# Fitting a nanobody to a PadR family regulator

The surface this nanobody covers is a mostly helical patch on a PadR family transcriptional regulator from Eubacteriales, where aromatic side chains lie beside glutamates and a lysine. Every structure here, and every gain, loss or neutral effect, is a computational estimate rather than a measurement.

Target sequence: MTYQVTAPLLDACVLGILEKEDYYGYTLTQKVQEVIDISESTLYPVLRRLQKEGELATYDSPVQGRNRRYYRITPAGKEKLKFYKKEWKSYKEGIDRLLSGKLNVEFSFSVNINNGKGAKGNE

Starting nanobody: QLQLVESGGGLVQAGGSMRLSCAASGSISGYKMGWHRQAPGKQRELVAAIFGDGTYYDDSVKGRFTISRDNTKNTVYLQMNSLKVEDTAVYYCARYDFTLFARTDYWGQGTQVTVSS

Modelled complex:
């Protein structure tokens, strides 16, 4: 089963995986591929962006006699993940209400057609 | 729309200290904020970031620089200690407006920091 995801949602998924455990590039790709059909060549730009933006750090560690570059979530990355989880929960709750037929409930999220609505982390 | 104005830059001797300020024209509460720098002939690079209680520091500044914020004043700070000549750069403040579906970054105009030996 293949899912299409936006770049920010893919960022969130990567951070979610790394919150649990550090991985190196190959094993991280395998973890993402359990749910999302994505190549290493597609994933590496995501990792590089998250690293440049301070959500990930890297270190080298030996695995079976070879140094591997591990990815680790940073404290700033953990806060970004926490923010993404809150946004996903709000989005999911709204969609679930529509799918369940609860038509009299107001939704607290907005669709950002202009890409100008900011991310607010506190609710 | 949102404007970010950096201040506090200037000339300082190596080993000295300096504090940069970034005043925002709107709220910074709930947003990721950051400081970047661009040295001559180099790419702009992230120096420090703060989001909630989480921080990030580039390895070249860990233990010397501290990012902080005052949400009531809509201001972000970068305290720079034990300055080195290689810290010479234009320093930019940023606010990162992101959602699961979109992203917009706001940048200041920059403030020059020059560290003399």
């Amino acid at each position: 089963m293949t899912y299409q995801v936006t770049a920010p949602l893919l960022d969130a998924c990567v951070l979610g995986i790394l919150e649990k455990e550090d991985y190196y590039g190959y094993t991280l790709t395998q973890k993402v591929q359990e749910v999302i059909d994505i190549s290493e060549s597609t994933l590496y730009p995501v990792l590089r962006r998250l690293q440049k933006e301070g959500e990930l750090a890297t270190y080298d560690s030996p695995v079976q006699g070879r140094n591997r570059r591990y990815y680790r979530i940073t404290p700033a990355g953990k806060e970004k993940l926490k923010f993404y989880k809150k946004e996903w929960k709000s989005y999911k709750e709204g969609i679930d209400r529509l799918l369940s037929g609860k038509l009299n409930v107001e939704f607290s999220f907005s669709v950002n057609i202009n890409n100008g609505k900011g991310a607010k982390g506190n609710e | 729309q949102l404007q970010l104005v950096e201040s506090g830059g200037g000339l300082v001797q190596a080993g000295g200290s300096m504090r940069l300020s970034c005043a925002a024209s709107g709220s910074i509460s709930g947003y990721k904020m950051g400081w970047h720098r661009q040295a001559p002939g180099k790419q702009r690079e992230l120096v420090a970031a703060i989001f909630g209680d989480g921080t990030y520091y580039d390895d070249s500044v860990k233990g010397r620089f501290t990012i902080s914020r005052d949400n009531t004043k809509n201001t972000v700070y970068l305290q720079m200690n034990s300055l080195k000549v290689e810290d010479t750069a234009v320093y930019y403040c940023a606010r990162y407006d992101f959602t699961l579906f979109a992203r917009t970054d706001y940048w200041g105009q920059g403030t020059q920091v020059t560290v003399s030996s």

Numbering runs sequentially along each chain, not by an antibody scheme. Of the binder's three recognition loops, CDR1 starts out pairing Lys32 with target Glu55, CDR2 lies against target Ala76 to Phe83, and CDR3 reaches along that helix to Tyr91.

## 1. What does T99S do in CDR3?

Binder Thr99 only grazes target Pro8, Phe83, Tyr84, Glu87 and Ala119. Removing its methyl group leaves predicted binding about the same, so the starting design stays. The binder shifts, but serine keeps most of those light contacts, suggesting that the methyl contributes little here.

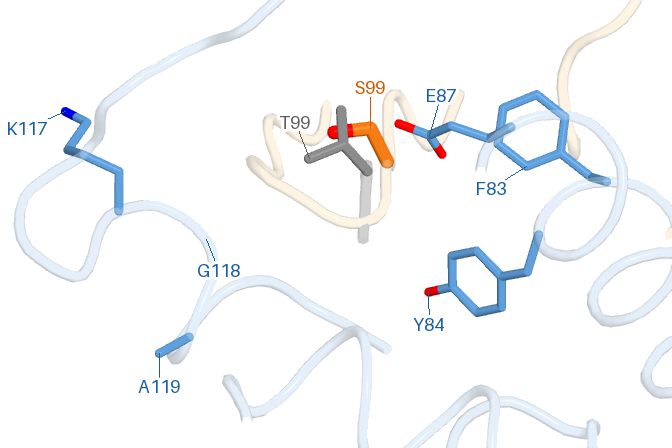
T99S near target Phe83, Tyr84 and Glu87, with the old side chain in gray, the new one in orange and target residues in blue. Throughout, dashed lines are the polar contacts of just the one model drawn; a bond that most other predictions lack is treated as absent in the text.

## 2. How does CDR2 respond to G54N?

Binder Gly54 makes faint contact with target Pro75, Ala76 and Glu79. Asparagine brings a large predicted loss and is dropped. No reliable bound arrangement emerges, perhaps because the loop needs glycine's small size or backbone flexibility.

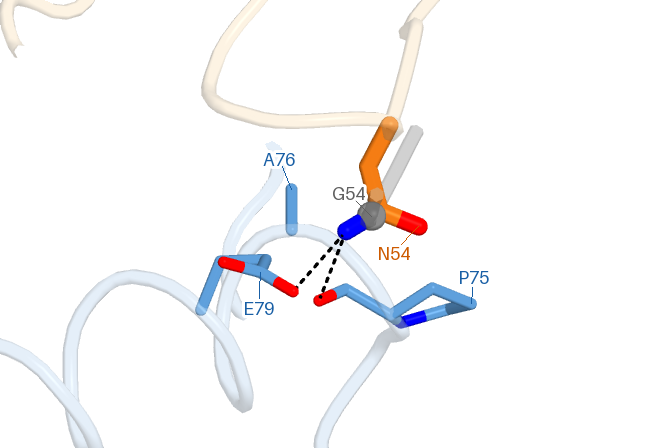
G54N beside target Pro75, Ala76 and Glu79.

## 3. What comes of Y96R/A102G?

In the binder's CDR3, Tyr96 has no lasting target contact and Ala102 brushes target Pro8. The pair is predicted to boost binding, making this the best design so far.

Arg96 forms a salt bridge with target Glu53, while Gly102 still brushes Pro8. As the binder resettles, its Thr99 gains a backbone hydrogen bond with target Tyr84, its Leu100 trades target Leu9 for Tyr91, and its Arg103 is no longer close to the like charge of target Lys80. Better charge matching is a plausible reason, though neither edit can be credited alone.

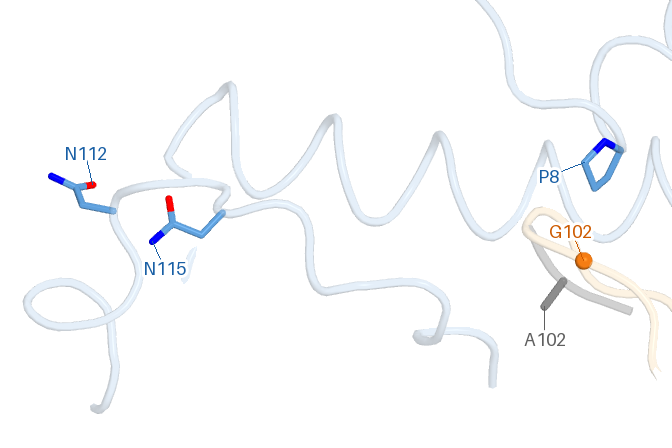
A102G with target Pro8, Asn112 and Asn115.

## 4. What difference does G52N make?

Binder Gly52, in CDR2, only just reaches target Glu79. The result is a predicted gain, and G52N is carried forward. With a shift in the binder's position, Asn52 rests against Glu79 and hydrogen-bonds to it. An amide can donate a hydrogen bond to a carboxylate, which likely makes it a useful partner here.

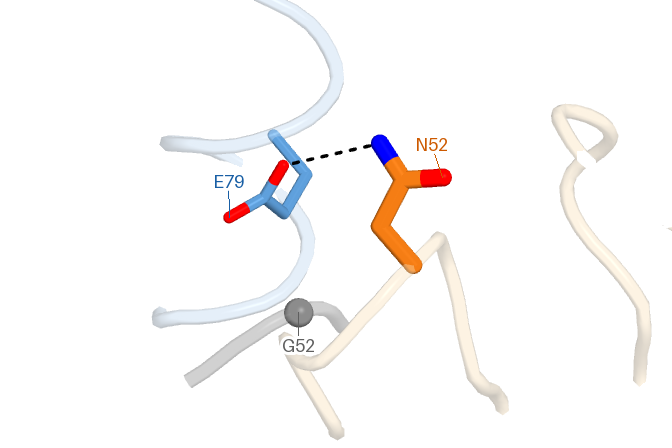
G52N next to target Glu79.

## 5. What does T99S do in this setting?

Binder Thr99 now makes a backbone hydrogen bond with target Tyr84. This time serine is predicted to diminish binding sharply, so threonine stays.

Ser99 bonds to target Glu87 instead, and the binder moves. Despite some added CDR3 contacts, its Lys32 loses a salt bridge with target Glu53 and its Leu100 leaves target Tyr91. Threonine's branch may steady the loop's present shape: an edit that is neutral in one design can be costly in another.

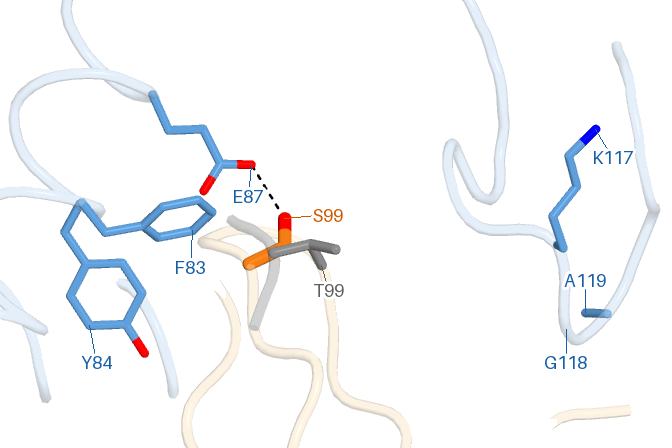
T99S among target Phe83, Tyr84 and Glu87.

## 6. What happens with G54W?

The largest side chain replaces binder Gly54, which skims target Pro75, Ala76 and Glu79. A large predicted loss rules this mutant out. It has no dependable placement on the target, and since asparagine fares similarly, the likely problem is giving up glycine.

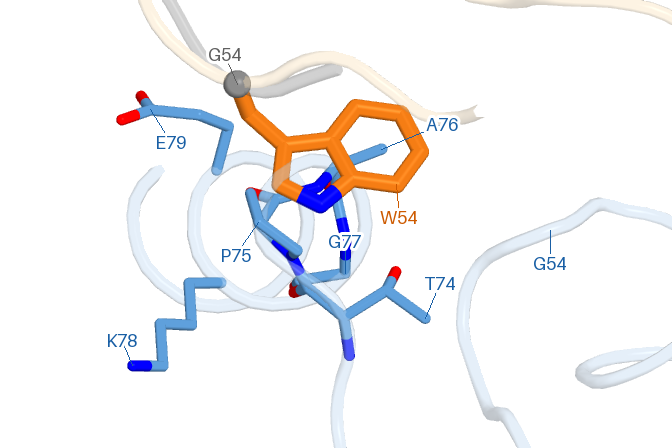
G54W laid onto the earlier design's pose, near target Pro75, Ala76 and Glu79.

## 7. How does F98W change things?

Binder Phe98, in CDR3, lies against target Lys80 and Phe83. Tryptophan is predicted to boost binding and joins the best design so far.

Trp98 contacts target Arg49 and Glu53 and makes a backbone hydrogen bond with Lys80. The repositioned binder also sets Tyr56 against target Thr74, Thr99 against Phe83 and Leu100 against Leu9. It gives up Thr99's bond with target Tyr84, Leu100's contact with Tyr91 and Arg103's salt bridge with Glu53. The larger ring's reach to the neighboring helix may make that trade worthwhile.

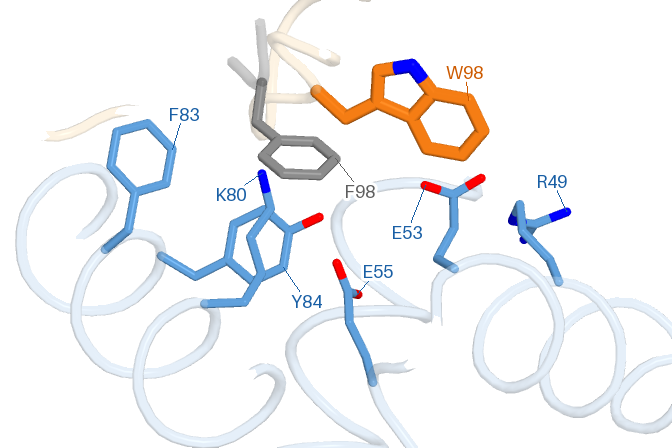
F98W with target Arg49, Glu53, Lys80 and Phe83.

## 8. Where does F51I/Y56H lead?

In CDR2, binder Phe51 covers target Glu79, Lys80 and Phe83, while Tyr56 leans on target Gly54 and Thr74. The predicted loss is large, and neither edit is kept. The mutant cannot be placed with confidence. Both replacements are smaller and may leave gaps, but their effects cannot be separated.

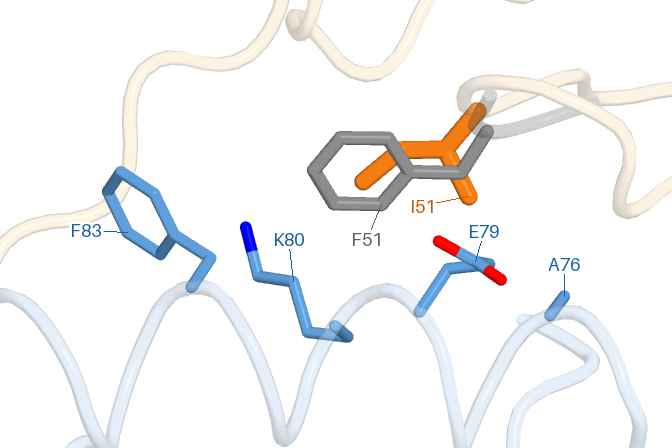
F51I facing target Ala76, Glu79, Lys80 and Phe83.

## 9. What is the effect of W98Y/L100W?

Binder Trp98 meets target Arg49, Glu53 and Lys80. Nearby in CDR3, Leu100 nestles among target Leu9, Tyr84, Glu87 and Trp88. Together the edits are predicted to diminish binding greatly, and both are discarded.

Tyr98 hydrogen-bonds to target Glu55 and lies on Lys80, Phe83 and Tyr84, while Trp100 touches target Tyr91 in place of Leu9. The binder shifts, regaining Arg103's salt bridge with target Glu53 but losing Lys32's, and its Phe51 and Thr99 come off target Phe83. The new contacts apparently fail to repay the old.

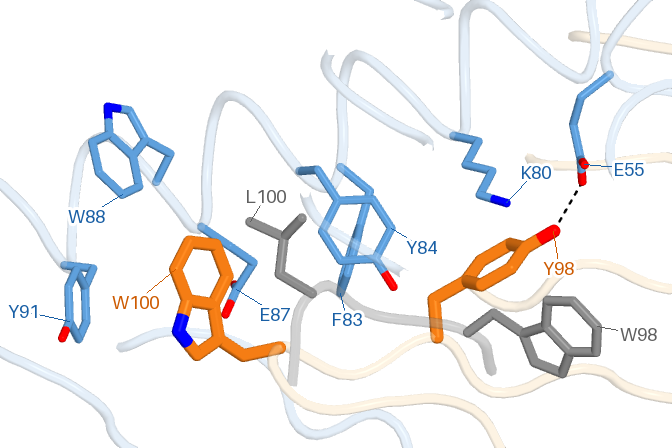
W98Y/L100W with target Glu55, Phe83, Tyr84, Trp88 and Tyr91.

## 10. What follows from L100G?

This edit removes the binder side chain that sits among target Leu9, Tyr84, Glu87 and Trp88. Leucine stays, because the predicted loss is severe. No convincing complex forms, probably because glycine leaves a largely hydrophobic patch uncovered and loosens the loop.

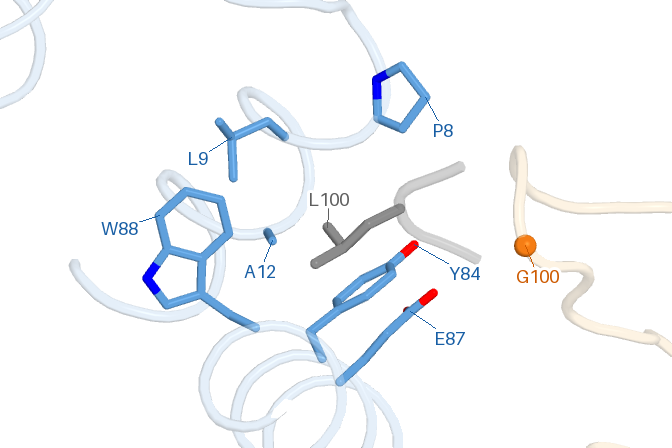
L100G overlaid on the earlier design's pose, near target Leu9, Tyr84, Glu87 and Trp88.

## 11. How does G54F/L100I fare?

Binder Gly54, lightly touching target Pro75, Ala76 and Glu79, gains a ring, while Leu100, against target Leu9, Tyr84, Glu87 and Trp88, becomes its isomer. The mutant shows a large predicted loss and is set aside. Its bound position is uncertain. Replacing Gly54 could be enough to explain this, so it says little about isoleucine.

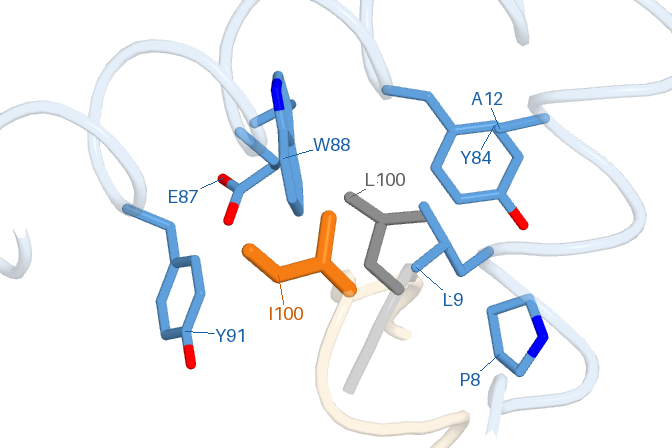
L100I among target Leu9, Tyr84, Glu87 and Trp88.

## 12. What does F51D/W98Y bring?

Binder Phe51 rests on target Glu79, Lys80 and Phe83, and Trp98 on target Arg49 and Glu53. Changing both is predicted to diminish binding steeply, so both are retained. There is no trustworthy complex to inspect, but aspartate would remove a ring and put negative charge near target Glu79. Tyr98 may add to the cost.

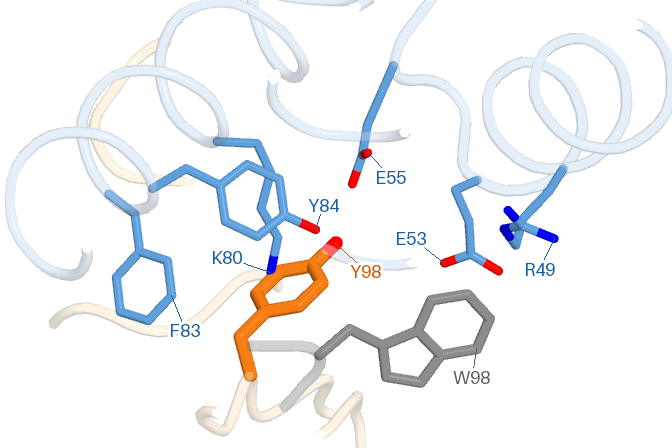
W98Y laid onto the earlier design's pose, with target Arg49, Glu53 and Lys80.

## 13. How does R96S/R103Y play out?

Of these two CDR3 arginines, Arg96 pairs with target Glu53, while Arg103 now has no steady partner. A large predicted loss follows, leaving the best design so far unchanged.

Ser96 hardly reaches Glu53, and Tyr103 settles against target Pro8. The binder moves, and its Trp98 leaves target Arg49 and Glu53 for Lys80, Phe83 and Tyr84, losing its backbone hydrogen bond. The salt bridge may help position the loop, though this pair does not isolate it.

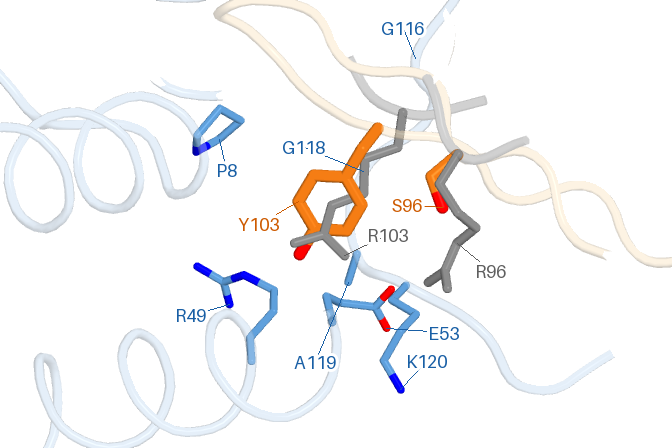
R96S/R103Y with target Pro8, Arg49 and Glu53.

## 14. What does F51R do in CDR2?

A positive side chain replaces the binder ring that lies across target Glu79, Lys80 and Phe83. This is predicted to diminish binding heavily and is not adopted. The mutant finds no clear seat. Although arginine could pair with Glu79, it would also approach Lys80, and this spot seems to prefer a flat, nonpolar face.

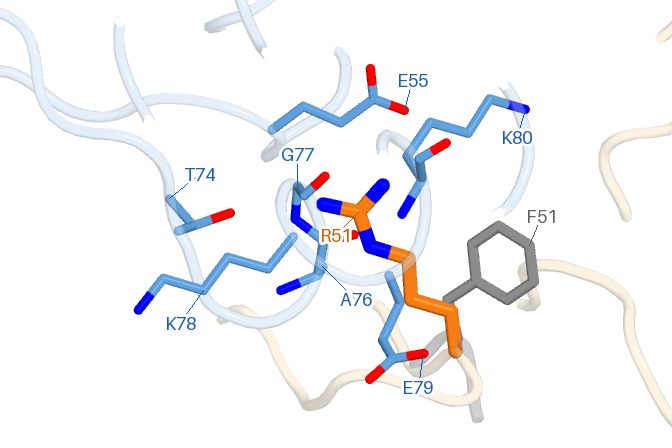
F51R overlaid on the earlier design's pose, near target Ala76, Glu79 and Lys80.

## 15. What changes with W98N?

Binder Trp98 lies against target Arg49 and Glu53, with a backbone hydrogen bond to Lys80. Asparagine gives a large predicted loss, so tryptophan remains. Asn98 keeps the backbone bond and hydrogen-bonds to Glu53, but the ring's packing disappears, as does binder Lys32's salt bridge with Glu53. A small polar group appears to be a poor substitute for that broad surface.

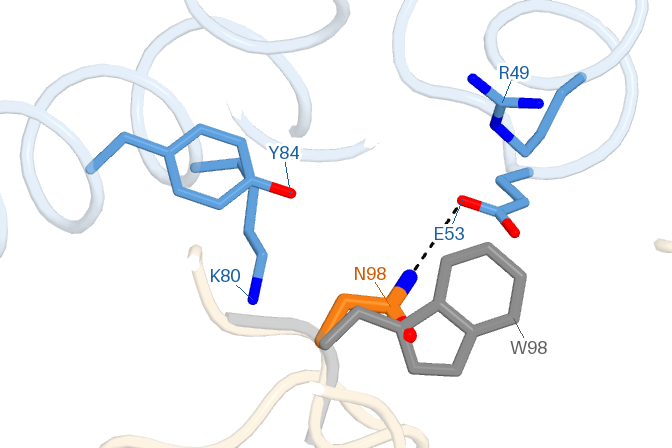
W98N beside target Arg49, Glu53, Lys80 and Tyr84.

## 16. What results from R96Y/R103Y?

Binder Arg96, the partner of target Glu53, reverts to tyrosine, and Arg103, without a stable contact, becomes tyrosine too. The pair is predicted to diminish binding substantially and is dropped. No well-defined complex results. Losing the salt bridge probably matters, but the starting design docks with Tyr96, so that may not be the whole explanation.

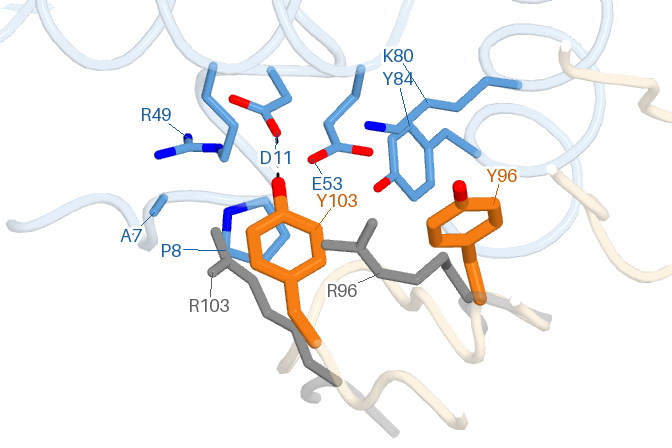
R96Y/R103Y near target Pro8, Arg49, Glu53 and Lys80.

## 17. How does G54M/W98N turn out?

Binder Gly54 grazes target Pro75, Ala76 and Glu79, while Trp98 engages target Arg49, Glu53 and Lys80. The outcome is a large predicted loss, and neither edit is kept. The mutant has no reliable placement, consistent with the separate costs of W98N and of other replacements for Gly54.

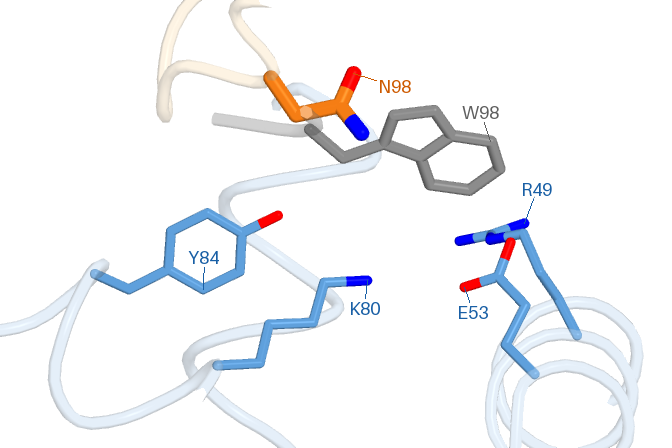
W98N with target Arg49, Glu53, Lys80 and Tyr84.

## What does this target want from a binder?

The best design overall carries G52N/Y96R/F98W/A102G, with a large predicted gain over the start and a confidently modelled interface.

Final sequence: QLQLVESGGGLVQAGGSMRLSCAASGSISGYKMGWHRQAPGKQRELVAAIFNDGTYYDDSVKGRFTISRDNTKNTVYLQMNSLKVEDTAVYYCARRDWTLFGRTDYWGQGTQVTVSS

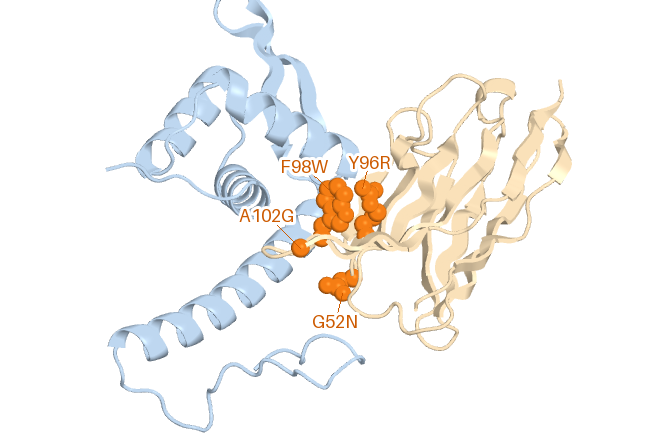
The whole final complex, with the target in pale blue, the binder in pale orange and side chains that differ from the start as orange spheres.

The predictions favor broad packing along the target's helices: an aromatic ring at binder position 51 over target Glu79, Lys80 and Phe83, tryptophan at 98 reaching target Arg49 and Glu53, and leucine at 100 among target Leu9, Tyr84 and Trp88. Binder Phe101, never edited, extends that cover to target Glu87 and Tyr91.

They also favor partners for the target's acids. Binder Lys32 and Arg96 both pair with target Glu53, Lys32 also reaches Glu55, and binder Asn52 hydrogen-bonds to target Glu79. Arg96 arrives together with Gly102, so its own share remains an inference.

On the binder, the predictions argue against adding a side chain at Gly54, putting charge at 51, swapping Trp98 or Leu100 for small residues, or replacing Arg96 and Arg103 together. They also favor keeping Thr99, whose methyl group seems dispensable at first but matters once other positions have changed.